Researcher: How does a small binder cover exposed aromatic and aliphatic side chains without burying the acidic groups beside them? That is the problem at this site on transcription elongation factor GreA from Armatimonadota.

The target sequence is: MRNQTILTESSLRQLREELEYLKTSKRRELAEALRTARAYGDLSENFEYHAARRDQAIVNGRIAQIEAMIEHATIVSDEPAGDPDAIGLGSRVRVRIIDDNEEWEFTLVDPVQADPIMDLISIQSPMASALLDKTVGDVVDVAAPGGVIRYEILGIQR

The starting design, an 80-residue helical minibinder, is: MSLTDRIVDLLAKLSASEINYKYYAKKLKKYLEKFKESGESKEEIEKLKNKIKDLLEWYKKQPYPSESVIELIEEVLEEI

The two are predicted to dock like this:
């Protein structure tokens, strides 16, 4: 099965704005920097030229990455939908890691918005994928190298 | 659970859920200090490294792996 990207409408718009900037203004800026660097001397030892070439490669790589994400995306509404008692995009979820008897709370977001340090967890992470459409009281298993991790759903808030 | 099993367990939980990164990173650091003091054999250290490498390979194949998690796992491999 192909790996799909789940994007909200706002995240798609954000990526498209970045893509336009990279393809137009930034790409043009770098091309001008390269022309200027070539005019001033020996290209093999020109630090400014080599730095501009490196930046151009980074930009082209990011363009390809964004294009691939958009091409394989399933676009969903920013608005919550579906059963409010079931876990989905935008849910604030509280779980217990059963074997440790530890409780954690997090918010499920699309991959573009994910930030584990801020407890914003990608809906496509291994745990979140197992939690989708589950309800309070359900237990899910997530297989990882080294063992199976069991989560009990304690609370869901939309 | 042995100390090596605890280190792998912490990494697996962080990799599977990504929740509360700072807590798991701090707890992992404490177990790593104990591991360095324990005087484990080279064979036991290599077994641990291989388990962590397998976990890292698995995590990189997941959709949209976090760079923060990858960096943490790689730091652990360098410290052991």
């Amino acid at each position: 099965m192909r790996n799909q990207t789940i994007l909200t409408e706002s995240s798609l718009r954000q990526l498209r704005e970045e893509l336009e900037y990279l393809k137009t203004s930034k790409r043009r800026e770098l091309a001008e920097a390269l022309r200027t660097a070539r005019a001033y001397g020996d290209l093999s030892e020109n630090f400014e030229y080599h730095a501009a070439r490196r930046d151009q490669a980074i930009v082209n790589g990011r363009i390809a990455q964004i294009e691939a994400m958009i091409e394989h995306a399933t676009i969903v509404s920013d608005e919550p939908a579906g059963d409010p008692d079931a876990i989905g995009l935008g849910s604030r979820v509280r779980v217990r890691i059963i074997d440790d008897n530890e409780e954690w709370e997090f918010t499920l977001v699309d991959p573009v918005q994910a930030d584990p340090i801020m407890d914003l967890i990608s809906i496509q992470s291994p745990m979140a994928s197992a939690l989708l459409d589950k309800t309070v009281g359900d237990v899910v298993d997530v297989a990882a190298p080294g063992g199976v991790i069991r989560y009990e759903i304690l609370g869901i808030q939309r | 659970m042995s100390l090596t099993d605890r280190i792998v367990d912490l990494l697996a939980k962080l990799s599977a859920s990504e929740i509360n990164y700072k807590y798991y990173a701090k707890k992992l650091k404490k177990y790593l200090e104990k591991f360095k003091e324990s005087g484990e054999s080279k064979e036991e250290i290599e077994k641990l490294k291989n388990k962590i490498k397998d976990l890292l390979e698995w995590y990189k194949k997941q959709p949209y792996p976090s760079e923060s998690v990858i960096e943490l796992i790689e730091e652990v491999l360098e410290e052991i």

Modeller: Covering nonpolar surface generally helps binding, while taking water from an unpartnered charge costs energy. All structures and outcomes here are computed, not measured.

Researcher: The first mutant combines I19V, Y21A and Y24R. Binder loop residue I19 rests against target W104, F106, I121 and M127. In binder helix 2, Y21 meets target I117, and Y24 grazes target I97 and W104. Is this mutant worse at binding than the starting design?

Modeller: Yes, it is predicted to be worse, and no reliable pose emerges. Trimming two side chains and adding a charge may weaken the nonpolar contact, though the effects cannot be separated. The starting design remains the running best.

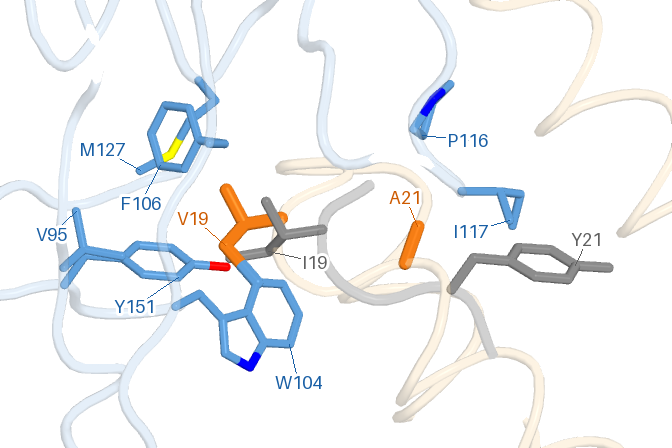
I19V and Y21A near target W104, F106, I117 and M127, with old side chains gray, new ones orange and target residues blue. Throughout, dashed lines are the polar contacts of just the one model drawn; a bond that most other predictions lack is treated as absent in the text.

Researcher: Binder loop residue N20 lies against target W104. Does N20W leave binding unchanged?

Modeller: No, predicted binding goes down, so it is dropped. With no dependable pose, I can only infer that the bulky indole crowds the loop against the target.

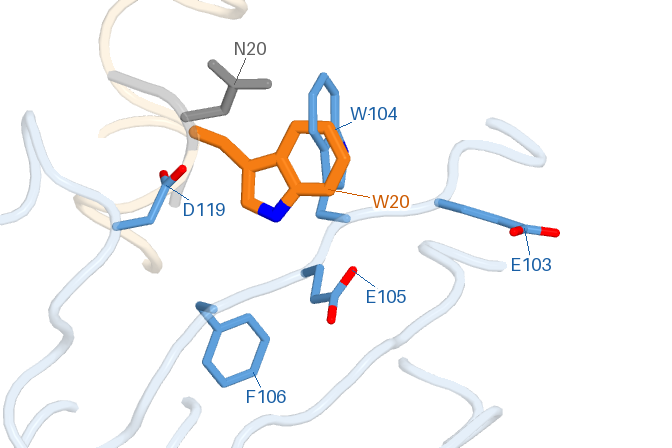
N20W overlaid on the earlier pose, near target W104, E105 and D119.

Researcher: At that same contact with target W104, state whether N20A is favourable or unfavourable for binding.

Modeller: Favourable in the prediction, and it becomes the running best. Alanine still touches target W104, while binder I19 and Y24 gain packing against target I97. A small methyl group probably lets the loop settle without burying a polar amide.

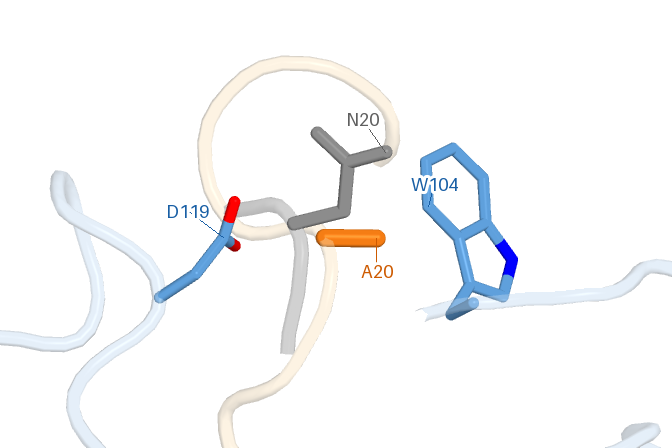
N20A beside target W104 and D119.

Researcher: In the binder's loops, E18 touches target P116 and Q62 touches target P126. Does E18V with Q62K improve binding, or is it a liability?

Modeller: It's a large predicted liability, and neither is kept. The binder has no convincing placement. Branched valine might strain its loop, or lysine's charge might suit the nonpolar proline contact poorly.

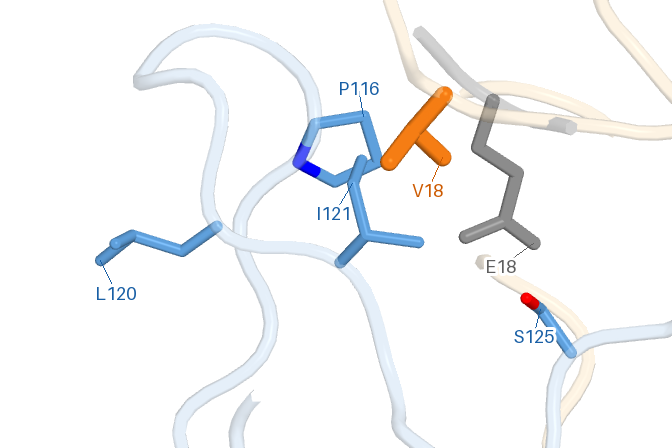
E18V overlaid on the earlier pose, near target P116, I121 and S125.

Researcher: Next come A12N, A20E and L55K. Binder A12, in helix 1, brushes target A144, P145 and I149. Binder A20 meets target W104, and L55, in binder helix 3, meets target P145. Is this mutant worse at binding than the running best?

Modeller: Yes, far worse by prediction, and it is discarded. Its pose is uncertain. Glutamate may be too large at position 20 or repel target D119, but the other mutations also bring polar groups to nonpolar surface.

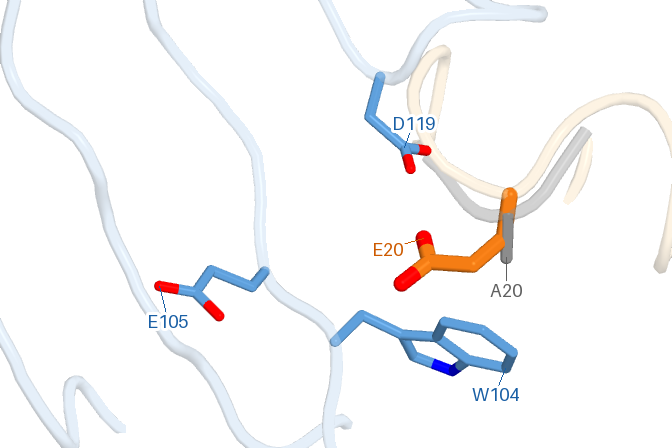
A20E overlaid on the earlier pose, near target W104, E105 and D119.

Researcher: In binder helix 1, K13 forms a salt bridge with target D100 and touches target I149, while S15 skims target P126. Binder I19 occupies the nonpolar patch around target F106. Does combining K13F, S15Y and I19M leave binding unchanged?

Modeller: No, computed binding goes down sharply, so the running best stands. No trustworthy complex results. The lost charge pair, two added rings or methionine's flexibility could each contribute.

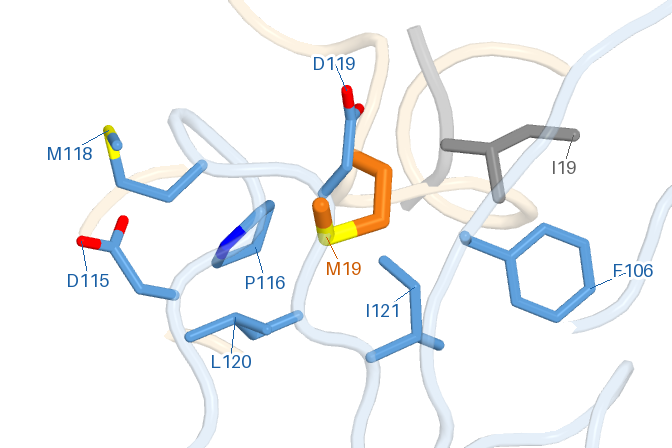
I19M overlaid on the earlier pose, near target F106, P116 and I121.

Researcher: Binder A16, in helix 1, shares a backbone hydrogen bond with target M127. Binder I19 contacts target I97, W104, F106, I121 and M127, and binder L55 contacts target P145. State whether A16V, I19F and L55T together are favourable or unfavourable.

Modeller: Favourable, as modelled, and all three join N20A in the running best. Binder V16 reaches target V142, I149 and Y151. Binder F19 keeps isoleucine's partners and adds target V95 and Y151, while binder T55 only grazes target P145. Binder S17 trades packing against target M127 and Y151 for a hydrogen bond to the latter. Fuller coverage of the nonpolar patch is a likely explanation, though no single mutation can take the credit.

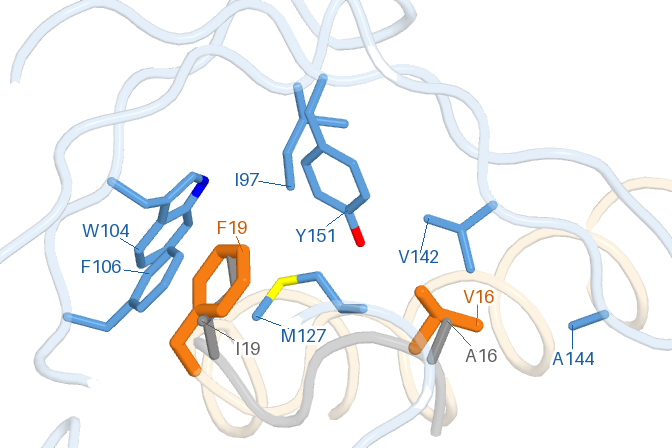
I19F and A16V among target W104, F106, M127, V142 and Y151.

Researcher: Binder E18 meets target P116. Binder loop residue Y64 hydrogen-bonds to target T5 and lies against target P111 and Q124. Does E18K with Y64W improve binding, or is it a liability?

Modeller: It's a severe liability in the prediction and is not carried forward. The pose is unresolved. Tryptophan lacks tyrosine's hydroxyl and needs more room, but the charge reversal at position 18 could also matter.

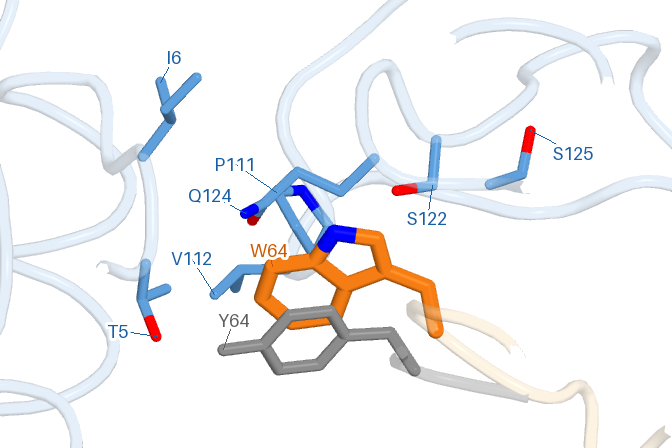
Y64W overlaid on the earlier pose, near target T5, P111 and Q124.

Researcher: E18Q changes that same neighbour of target P116, and K47E changes a binder helix 3 residue with no lasting target contact. Is this mutant worse at binding than the running best?

Modeller: No, it's predicted to be better, and both are kept. Binder Q18 still meets target P116, and binder E47 makes no lasting contact. Binder V16 regains the backbone hydrogen bond with target M127 but leaves target Y151, and binder Y24 loses contacts with target I97 and D100. These shifts do not clearly explain the gain. Removing a negative charge near an acidic surface may help, though K47E could act indirectly.

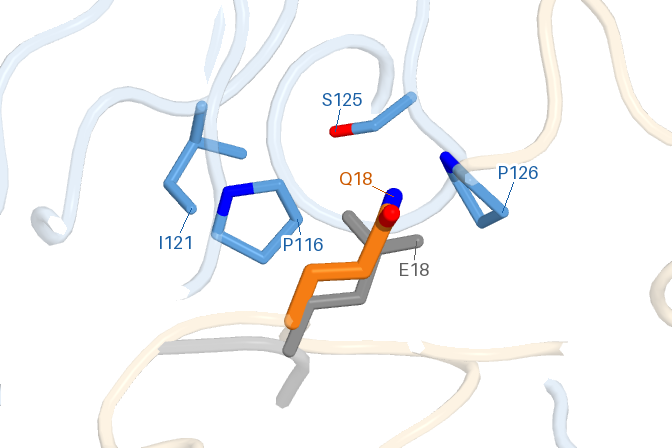
E18Q near target P116, I121, S125 and P126.

Researcher: Binder Y23, in helix 2, leans on target W104, and binder loop residue S66 on target P116. Does Y23F with S66R leave binding unchanged?

Modeller: No, expected binding falls steeply, and both are dropped. No clear pose remains. Arginine may not fit where serine does, or the tyrosine hydroxyl may matter in a way the contacts do not show.

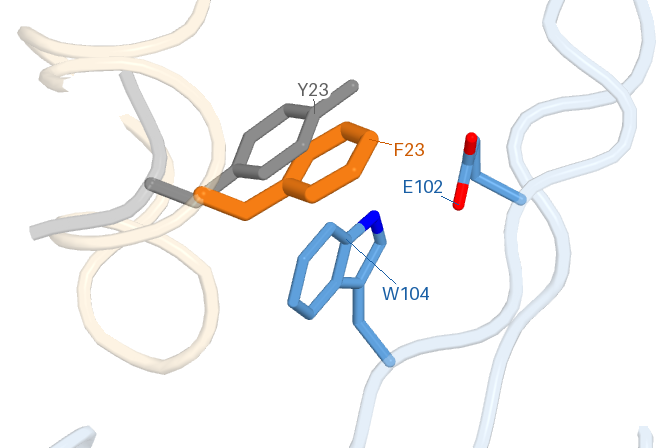
Y23F overlaid on the earlier pose, near target E102 and W104.

Researcher: Binder V8 and I52, in helices 1 and 3, have no persistent target partners. Binder S68, in helix 4, touches target I117. State whether V8L, I52V and S68L together are favourable or unfavourable.

Modeller: Neither; the prediction looks neutral, so the running best stays. Binder L68 still touches target I117, and the other two gain no steady partners. Binder V16 picks up target P126 but loses packing against target M127 and I149, so gains and losses may cancel.

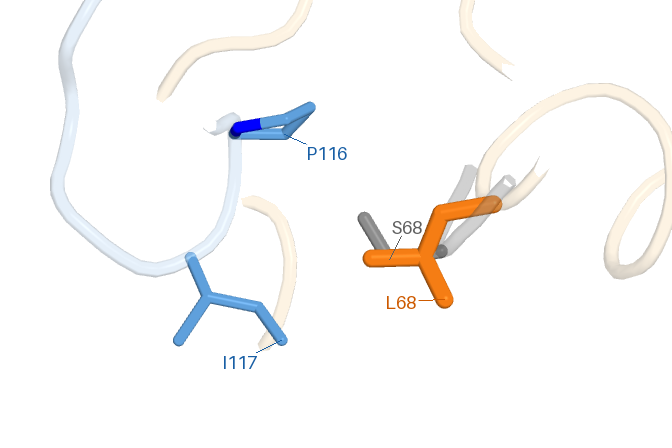
S68L beside target P116 and I117.

Researcher: Binder Q18 and Y21 meet target P116 and I117 respectively, and binder F19 sits in the patch around target F106. Does combining Q18N, F19L and Y21R improve binding, or is it a liability?

Modeller: It's a major liability as computed, and none is retained. There is no reliable pose to inspect. Losing two aromatic rings plausibly removes much of the packing, and shortening position 18 may add to that.

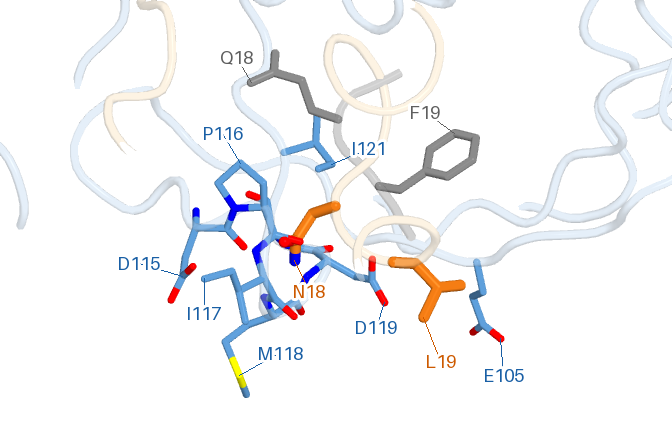
F19L and Q18N overlaid on the earlier pose, near target P116, I117 and I121.

Researcher: Now take S68L alone, replacing the serine against target I117. Is this mutant worse at binding than the running best?

Modeller: No, they're comparable in predicted binding, and serine stays. Leucine keeps the contact with target I117, while target P116 gains binder Y21 and loses binder Q18, among other shifts. Position 68 seems to have room for bulk without rewarding it.

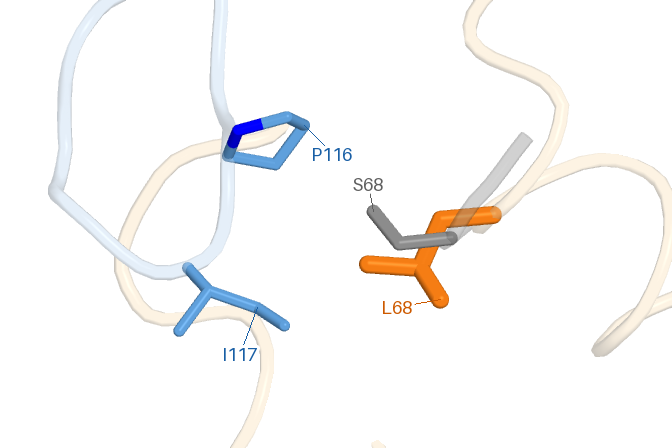
S68L with target P116 and I117.

Researcher: Binder K22, in helix 2, makes only glancing contact with target I117. Does K22P leave binding unchanged?

Modeller: No, modelled binding drops greatly, so lysine stays. The binder cannot be placed with confidence. Losing so light a contact hardly explains this. More likely, proline, with its constrained ring and missing amide hydrogen, distorts the helix next to the binding loop.

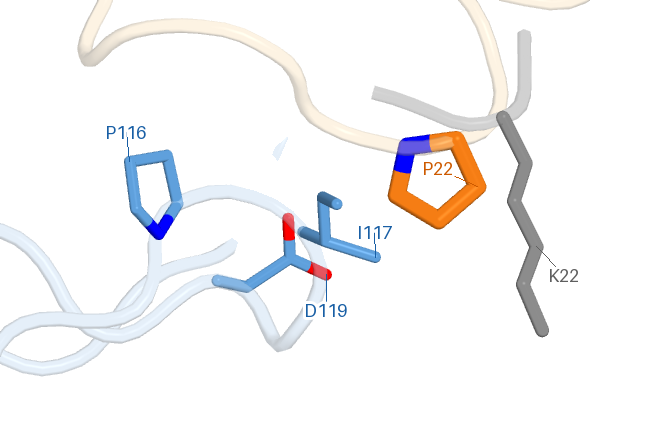
K22P near target P116, I117 and D119.

Researcher: Binder S17, at the end of helix 1, hydrogen-bonds to target Y151, which is also part of the patch under binder F19. State whether S17Y with F19L is favourable or unfavourable.

Modeller: Strongly unfavourable by prediction, and the running best is unchanged. No credible pose emerges. Tyrosine may crowd the serine's site, and leucine may underfill the patch. Both mutants containing F19L fare badly, but neither isolates it.

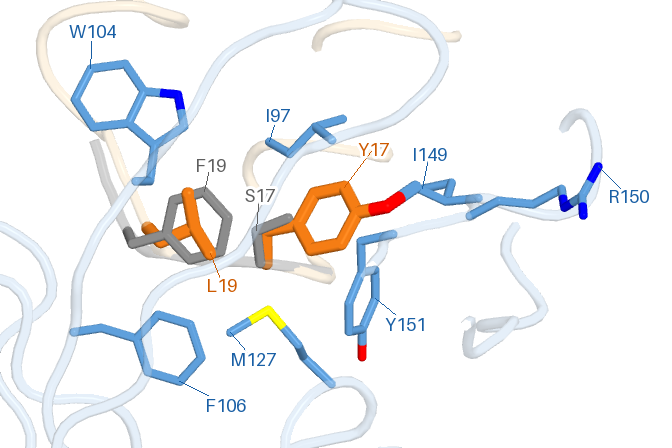
F19L and S17Y among target W104, F106, M127 and Y151.

Researcher: Binder F19 has nonpolar neighbours including target V95, F106 and I121. Binder W58, in helix 3, lies against target P126 and P145. Does F19Y with W58L improve binding, or is it a liability?

Modeller: It's a large predicted liability, so both are rejected. The bound arrangement is uncertain. Tyrosine could bury an unpartnered hydroxyl, and leucine may be too small to span both prolines.

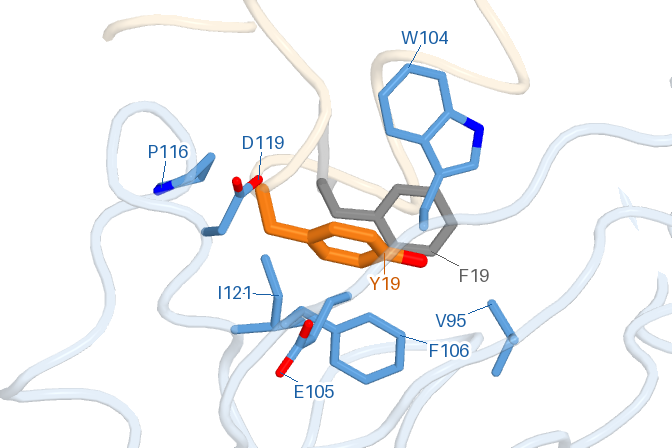
F19Y overlaid on the earlier pose, near target V95, W104, F106 and I121.

Researcher: Binder V16 contacts target M127, V142, A144 and I149. Binder V69, in helix 4, contacts target P116. Is the mutant with V16K and V69R worse at binding than the running best?

Modeller: Yes, it is predicted to be far worse, and both valines stay. It has no dependable pose. Either mutation puts a long, charged side chain against nonpolar surface, which probably costs both fit and hydration.

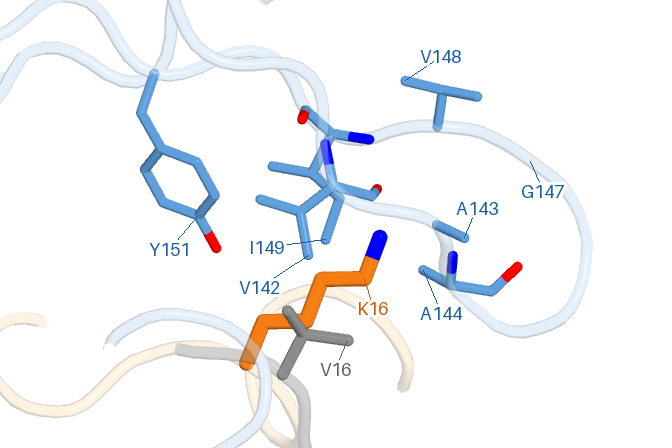
V16K overlaid on the earlier pose, near target V142, A144 and I149.

Researcher: Which design is best overall?

Modeller: The one carrying A16V, E18Q, I19F, N20A, K47E and L55T. It is predicted to bind far better than the start, with a confidently modelled interface.

Its sequence is: MSLTDRIVDLLAKLSVSQFAYKYYAKKLKKYLEKFKESGESKEEIEELKNKIKDTLEWYKKQPYPSESVIELIEEVLEEI

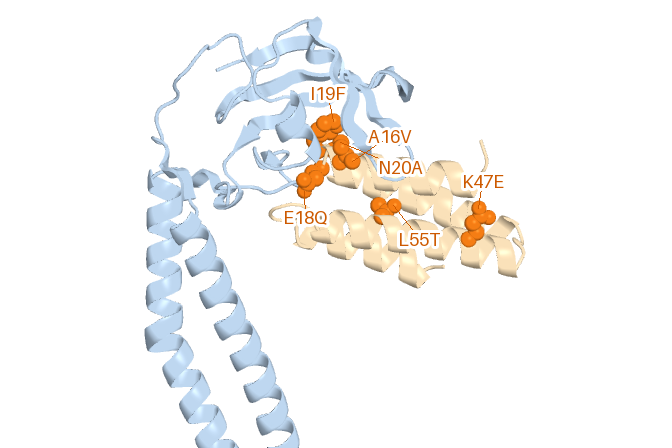
The final complex, with the target pale blue, the binder pale orange and side chains that differ from the start as orange spheres.

Researcher: What does this target want from a binder?

Modeller: The predictions favour a closely fitted nonpolar centre. Phenylalanine at binder position 19 covers target V95, I97, W104, F106, I121, M127 and Y151. Valine at 16 meets target V142, A144 and I149 and makes a backbone hydrogen bond with target M127. These two arrive together with L55T, so their separate worth is unknown. The clearest single gain is a small alanine at 20, against target W104.

Around that centre, the favoured binder has K13 paired with target D100, S17 hydrogen-bonded to target Y151, and neutral Q18 beside target P116. Its aromatic residues extend the interface: Y21 on target I117, Y23 on target W104, W58 across target P126 and P145, and Y64 hydrogen-bonded to target T5.

The predictions argue against tryptophan at binder position 20 and proline at 22, and show no benefit from leucine at 68. Less directly, because the evidence comes from combined mutations, they discourage shrinking the aromatic contacts, adding a hydroxyl at 19, crowding the serines at 17 and 66, or placing charges against nonpolar surface at 16, 20, 55 and 69.